Client: The target is a response regulator from an unclassified Bradyrhizobium, possibly just one domain of it: MGQGTPIAPTNPLAGKRILIVEDEYFLADDLADEFRRLGADVIGPVSEVVEAQKALQLGRPIDAALLDINLRSEMIFPFARALRELDIFFIFTTGYDKTSIRPEFADVPLWEKPLDIRAFTEGVAELLKGR

The starting design is a 64-residue minibinder: QERGPRSIEERIRRYRRRLAALRREVEARGGSPDEDDREMVSFFRIVIRALRARLAFLEREARQ

The two are predicted to dock like this:
């Protein structure tokens, strides 16, 4: 106890808009809740790439996107390319081996499931510092 | 920063031209896009639409 440490709050994600693309319902819900607790404005979560594209087309700034590369859609990769072209930071999550990661994305942060929700969201917040 | 409206408009024009060129190439080959063609078309469309939305957003922000 001792110190009145400002709550993470200084809200490490205050003012940040985070797009969540994840088709596991409870995981997506848990992620959204935790990001909101850290101050983020959560876009979605959405469970399909088509809905992620629609979110992008609403014109609001997006500070980071979290992309489950195990979605059933090969369209995740054109979407990721578009995020890169638009200078939108993104990371991947994956449920198994890395063979589904194209070499063009080898530099993208990758988190393996199962996720420790708090550690993951804090990790994302750390990656967004200074952005 | 280097994402002002004029820069965005230029990027939209460039990607529109690239999309049109790709479509003509596909048509010249008999009109059946392969997987790489479809991914590239999807990429161009996503970027163009997002840039147009970004431009509209910046224009709304500029109005009082």
């Amino acid at each position: 106890m001792g110190q009145g440490t400002p709550i993470a709050p200084t809200n490490p994600l205050a003012g940040k808009r985070i797009l969540i693309v994840e088709d596991e319902y409870f995981l997506a819900d848990d992620l959204a809740d935790e990001f909101r607790r850290l101050g983020a404005d959560v876009i979605g979560p959405v469970s399909e790439v088509v809905e992620a594209q629609k979110a992008l087309q609403l014109g609001r700034p997006i500070d980071a996107a979290l992309l489950d590369i195990n979605l059933r859609s090969e369209m995740i990769f054109p979407f990721a390319r578009a995020l890169r072209e638009l200078d939108i930071f993104f990371i991947f999550t994956t449920g198994y081996d890395k063979t589904s990661i194209r070499p063009e994305f080898a530099d993208v942060p990758l988190w393996e499931k199962p996720l420790d929700i708090r550690a993951f969201t804090e990790g994302v917040a750390e990656l967004l510092k200074g952005r | 920063q280097e994402r002002g409206p004029r820069s965005i408009e230029e990027r939209i024009r460039r990607y529109r031209r690239r999309l049109a060129a790709l479509r003509r190439e596909v048509e010249a080959r008999g009109g059946s896009p392969d997987e790489d063609d479809r991914e590239m078309v999807s990429f161009f469309r996503i970027v163009i639409r997002a840039l147009r939305a970004r431009l509209a957003f910046l224009e709304r922000e500029a109005r009082q």

Where do they meet?

Consultant: The binder's second helix lies across a helical patch of the target, including L56, Q57, P78, F79, R81, A82, E85 and L86, and reaches its G59-R60-P61 loop. Binder R11 and Y15, on the first helix, meet target E85. However plausible they look, all structures and binding effects here are computed, not measured.

Client: What does R18->K + F43->A + F57->Y do?

Consultant: R18 has no lasting contact, F43 rests on target R81, A82 and E85, and F57 on the loop. Computed binding goes up, making this variant the parent. A43 sits against target P78 and R81, Y57 stays on the loop, and binder D36 gains a salt bridge to R81. Removing the bulky ring at 43 may let the helix settle, though no mutation is isolated.

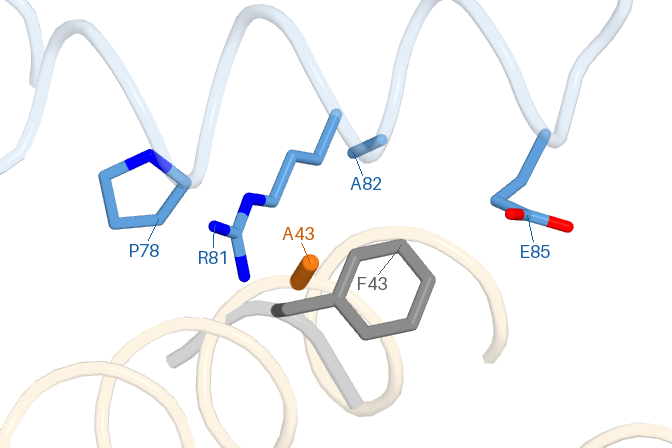
F43->A beside target P78, R81, A82 and E85, with the old side chain gray, the new one orange and the target blue. The close-ups each come from a single predicted structure, whose polar contacts are dashed; the description keeps to bonds found in a majority of the models.

Client: And E35->L + M40->Q?

Consultant: E35 only grazes target R102, while M40 lies against target R81. The pair is predicted to strengthen binding and is carried forward. L35 remains marginal, but Q40 hydrogen-bonds to R81. An amide plausibly suits arginine better than methionine does, although L35 may contribute.

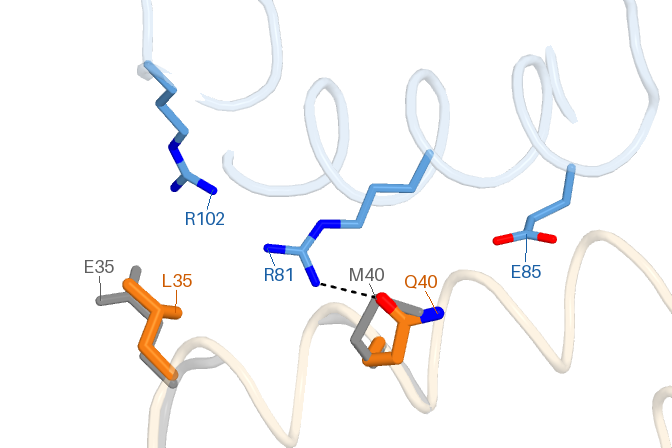
M40->Q and E35->L with target R81, E85 and R102.

Client: What about F44->H + R49->Q + Y57->Q?

Consultant: F44 is free of the target, R49 leans on its Q57, and Y57 covers its loop. This ranks worse than the parent. H44 hydrogen-bonds to target E85, but binder R11 and Y15 lose their bonds there. Q49 keeps its contact, while the glutamine at 57 merely brushes target G59. Either the lost ring or the disturbance around E85 could be responsible.

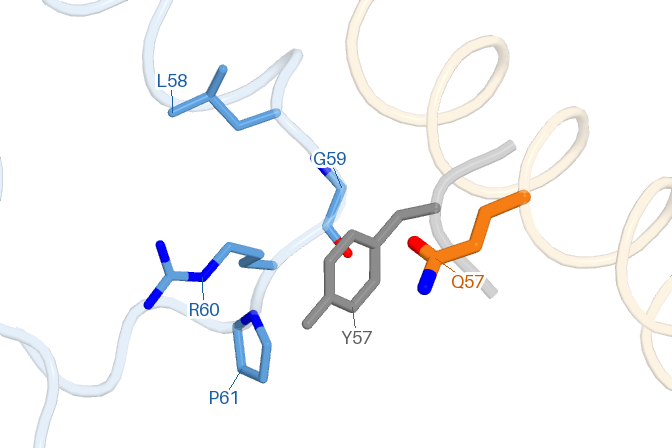
Y57->Q near target L58, G59, R60 and P61.

Client: R24->A + R49->A?

Consultant: Of these, only R49 touches the target, at Q57. Computed binding holds level, so the parent stays. A49 still reaches Q57, suggesting that the long, charged side chain is dispensable.

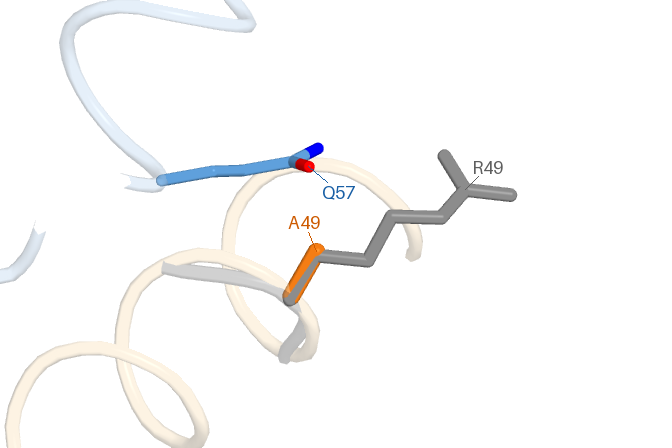
R49->A beside target Q57.

Client: How does S7->E + R52->Q fare?

Consultant: Neither position has a steady partner on the target. The variant ranks about the same, and both replacements also stay clear of it.

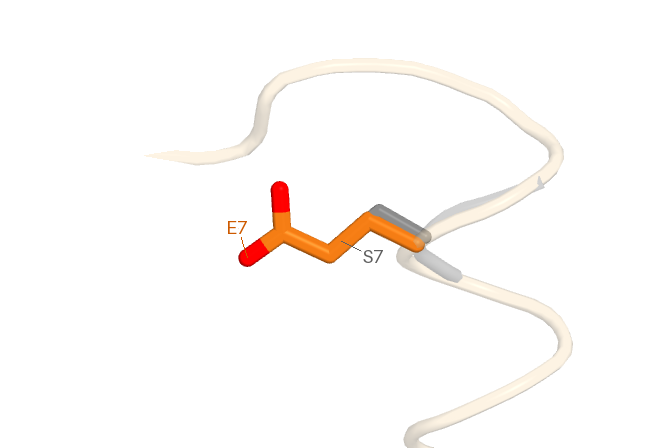
S7->E, with no target residue close enough to draw.

Client: Q40->N + S42->E + V47->P?

Consultant: Q40 bonds to target R81, S42 rests on P78, and V47 nestles against A82, E85 and L86. Computed binding drops sharply. The shorter N40 loses R81, as does binder D36; E42 lies against target M75; and P47 no longer reaches L86. Proline probably distorts the binding helix, though the weakened hold on R81 could matter too.

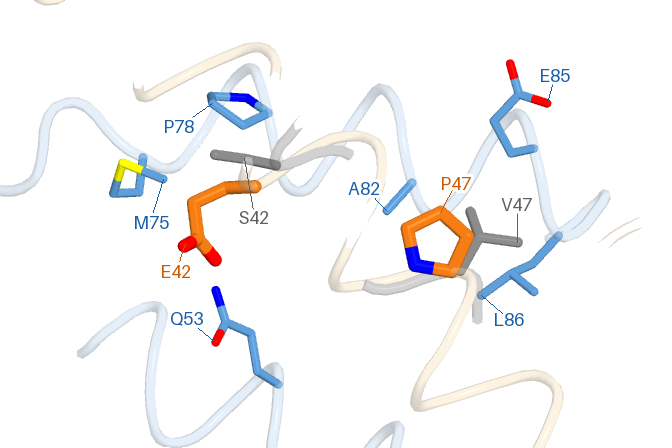
V47->P and S42->E with target M75, P78, A82, E85 and L86.

Client: What happens with V26->I + D34->T + A53->G?

Consultant: V26 and D34 make no steady contact, and A53 sits against target Q57. The variant comes out ahead in the prediction and becomes the parent. I26 and T34 remain off the interface, and G53 just skims target Q57, L58 and G59. Glycine might allow a closer approach, but the contacts don't explain the gain.

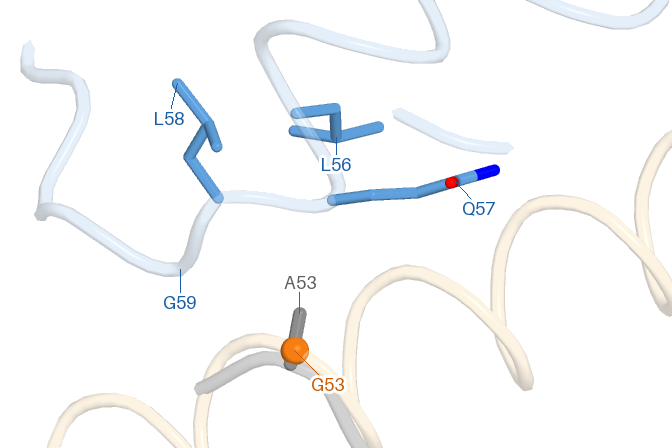
A53->G near target L56, Q57, L58 and G59.

Client: A43->L + G53->N + Y57->W?

Consultant: A43 touches target P78 and R81, G53 skims the Q57 region, and Y57 covers the loop. Together they are predicted to impair binding greatly. N53 hydrogen-bonds to target Q57 and W57 keeps the loop, but L43 shifts to R81, A82 and E85, and binder D36 and E39 lose their salt bridges to R81. The added bulk may push the helix out of place.

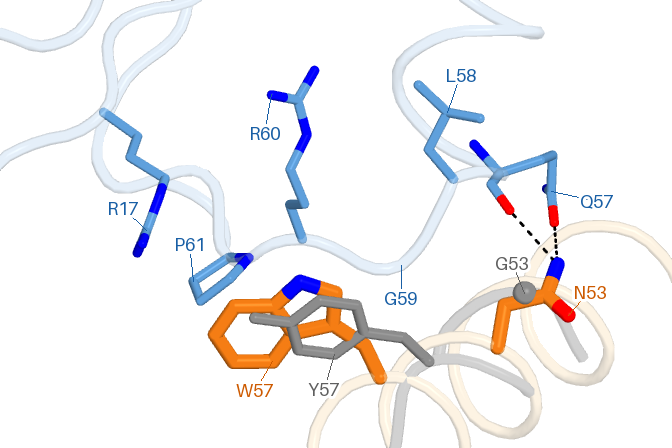
Y57->W and G53->N with target Q57, L58, G59, R60 and P61.

Client: And R54->E + Y57->D + R60->N?

Consultant: R54 hydrogen-bonds to the backbone of target G59 and, like Y57, lies along the loop; binder R60 grazes target L58. This ranks far worse, and no reliable pose emerges, so new contacts are unknown. Replacing both main loop contacts with short acids probably removes an anchor.

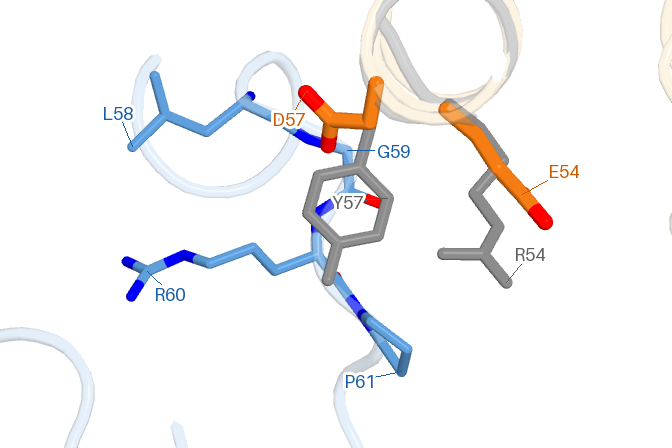
Y57->D and R54->E, laid onto the parent's pose, by target L58, G59, R60 and P61.

Client: P5->I + D37->Q + R49->A?

Consultant: P5 and D37 have no steady target contact, and R49 meets target Q57. The prediction is essentially unchanged. Alanine again keeps that contact, and I5 and Q37 add none.

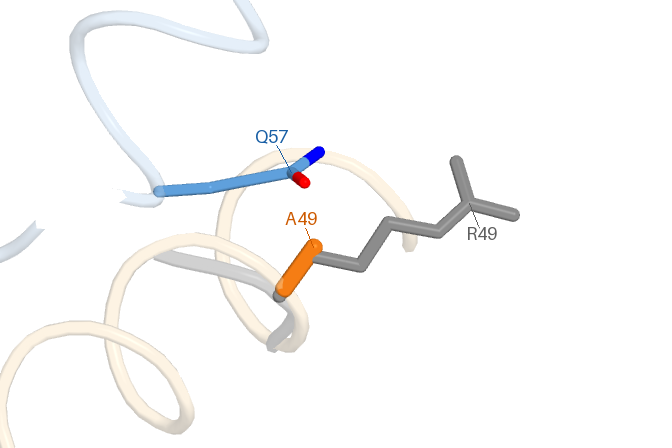
R49->A next to target Q57.

Client: What of E39->D + A50->Q + L51->V?

Consultant: E39 rests on target P78 and forms salt bridges with R81 and R102. A50 fits against target L56 and L86, and L51 against L86. The variant comes out behind in the prediction. D39 loses R81, Q50 puts a larger, polar group against the leucines, and V51 scarcely reaches L86. Binder I46 also leaves target F79, so poorer hydrophobic packing is a likely cost.

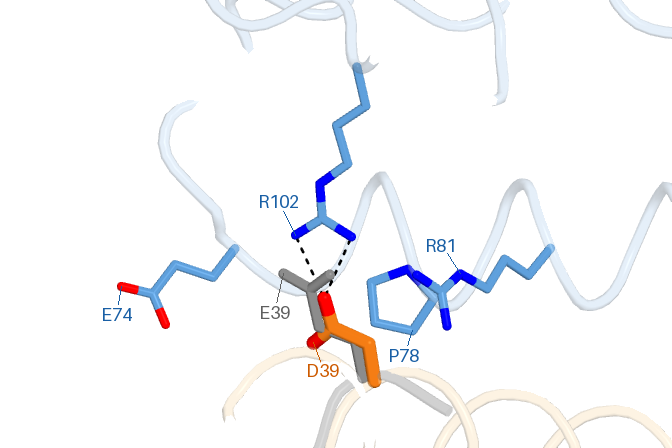
E39->D with target E74, P78, R81 and R102.

Client: E2->R + S32->N + R63->A?

Consultant: These sit in loops or near the binder's end, without lasting target contact. Computed binding hardly moves, and the replacements find no partners either.

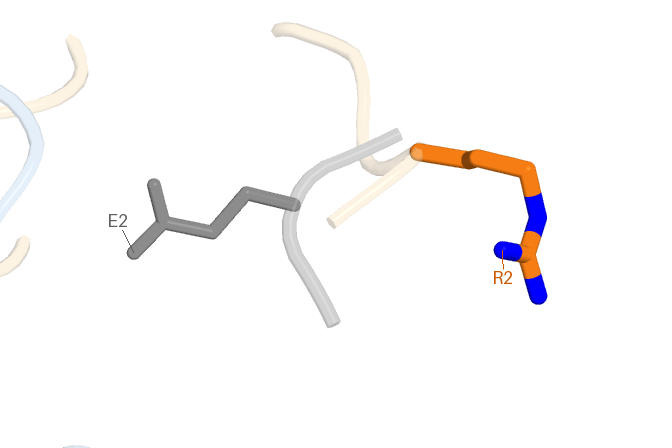
E2->R, with the old binder laid onto the new pose and no target residue near enough to draw.

Client: How about E10->G + R49->A + R60->E?

Consultant: E10 is off the interface, R49 meets target Q57, and binder R60 grazes target L58. The variant ties with the parent in the prediction. G10 stays clear, A49 keeps Q57, and E60 lets go of L58, a contact that seems to matter little.

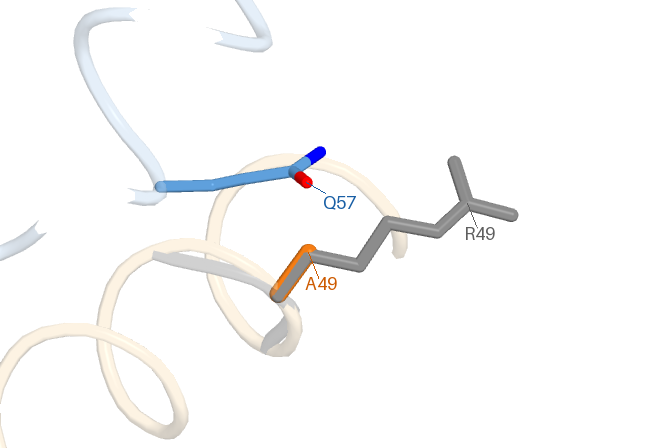
R49->A against target Q57.

Client: Y15->R + Y57->S + R60->H?

Consultant: Y15 lies against target E85 and hydrogen-bonds to it, Y57 covers the loop, and binder R60 grazes L58. This is predicted to weaken binding severely. R15 forms a salt bridge with E85 and S57 bonds to the backbone of target L58, while H60 has no steady contact. Binder R11, Q40 and R54 all lose hydrogen bonds. The new polar contacts apparently cannot replace the tyrosines' broad surfaces.

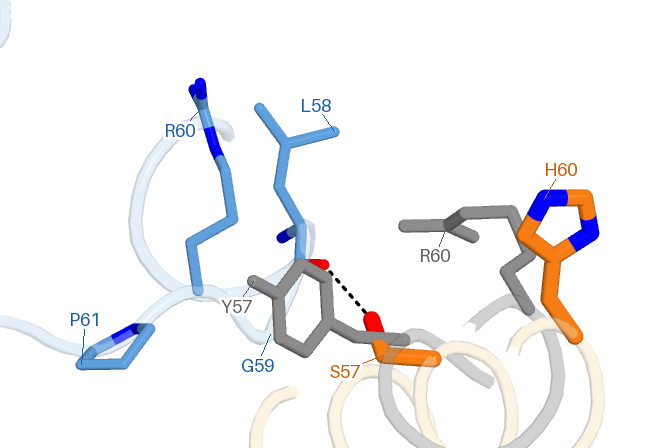
Y57->S and R60->H by target L58, G59, R60 and P61.

Client: E10->G + P33->A?

Consultant: Neither engages the target, and computed binding stays about where it is. G10 and A33 make no steady contact either.

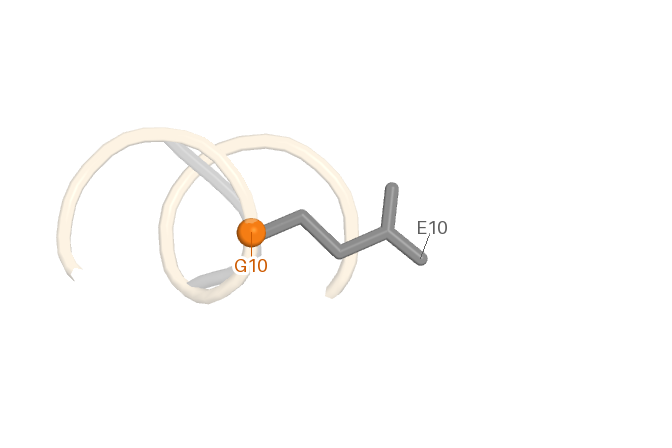
E10->G, with no target residue within drawing range.

Client: What does R11->N + E39->D + R60->Q do?

Consultant: R11 bonds to the backbone of target E85, E39 bridges target R81 and R102, and binder R60 grazes L58. The ranking is about the same. N11 and Q60 lose contact, but binder Y15 picks up the E85 backbone. D39 keeps P78 and R102 without R81. Since that is tolerated here, the earlier decline with E39->D more likely comes from positions 50 and 51.

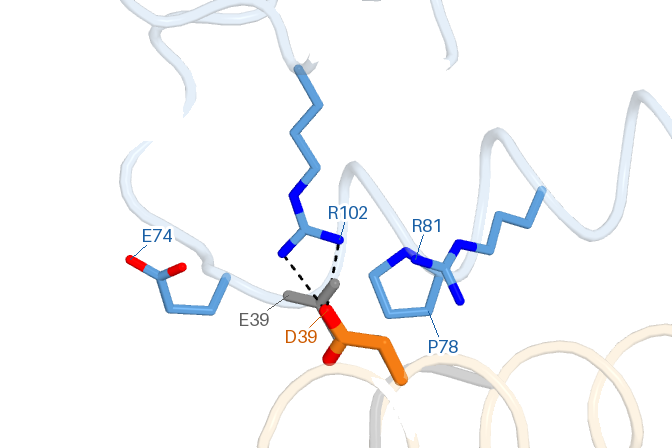
E39->D among target E74, P78, R81 and R102.

Client: And D36->Y + G53->N?

Consultant: D36 forms a salt bridge with target R81, and G53 skims the Q57 region. Computed binding goes down steeply. Y36 rests on R81 without pairing its charge, N53 hydrogen-bonds to target Q57, and binder I46 loses target F79. Both variants with N53 fare badly in the prediction despite extra hydrogen bonds, but both also lose D36's salt bridge, so the causes can't be separated.

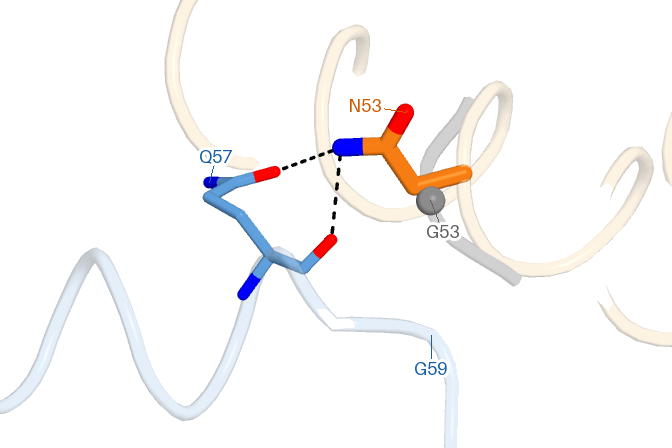
G53->N beside target Q57 and G59.

Client: Q1->L + R49->A?

Consultant: Q1 is at the binder's free tip, and R49 leans on target Q57. Predicted binding is much the same, with L1 uninvolved and A49 still touching Q57.

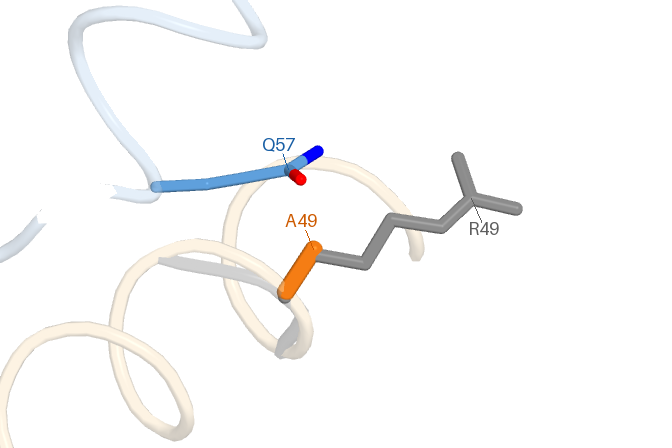
R49->A alongside target Q57.

Client: What about S42->G + A50->K + L51->F?

Consultant: S42 rests on target M75 and P78, A50 on L56 and L86, and L51 on L86. The variant falls far behind in the prediction, with no trustworthy pose. Lysine and phenylalanine may crowd the leucine patch, and glycine may loosen the helix.

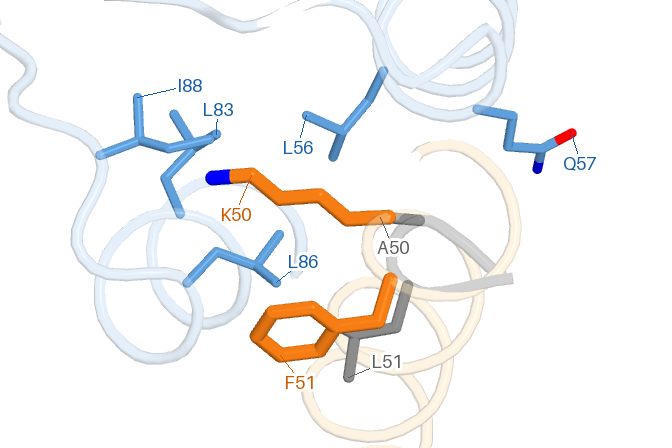
A50->K and L51->F, laid onto the parent's pose, near target L56, Q57, L83, L86 and I88.

Client: Which design is best overall?

Consultant: The parent carrying R18->K + F43->A + F57->Y, E35->L + M40->Q and V26->I + D34->T + A53->G. It ranks far better than the start, with a confidently predicted interface. Its sequence is: QERGPRSIEERIRRYRRKLAALRREIEARGGSPTLDDREQVSAFRIVIRALRGRLAYLEREARQ

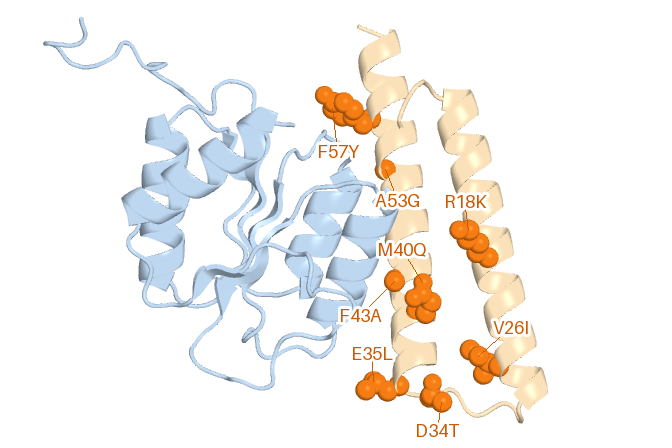
The final complex, with the target pale blue, the binder pale orange and side chains that differ from the start as orange spheres.

Client: So what does this target want?

Consultant: The predictions favor an unbroken helix with hydrophobic I46, V47, A50 and L51 against target L56, F79, A82 and L86, and small side chains at binder positions 42, 43 and 53. Target R81 suits acidic and amide partners, namely D36 and Q40, supported by an acid at 39 that reaches target R102. Binder Y15 holds target E85, while R54 and an aromatic ring at 57, tyrosine in the best design, cover the target's loop. Binder positions 49 and 60 appear tolerant.

The predictions argue against proline within the binding helix, large polar residues at 50, added bulk at 43 or 53, and trading the loop contacts or D36's salt bridge for new hydrogen bonds. Because the mutations come in groups, each of these preferences remains an inference.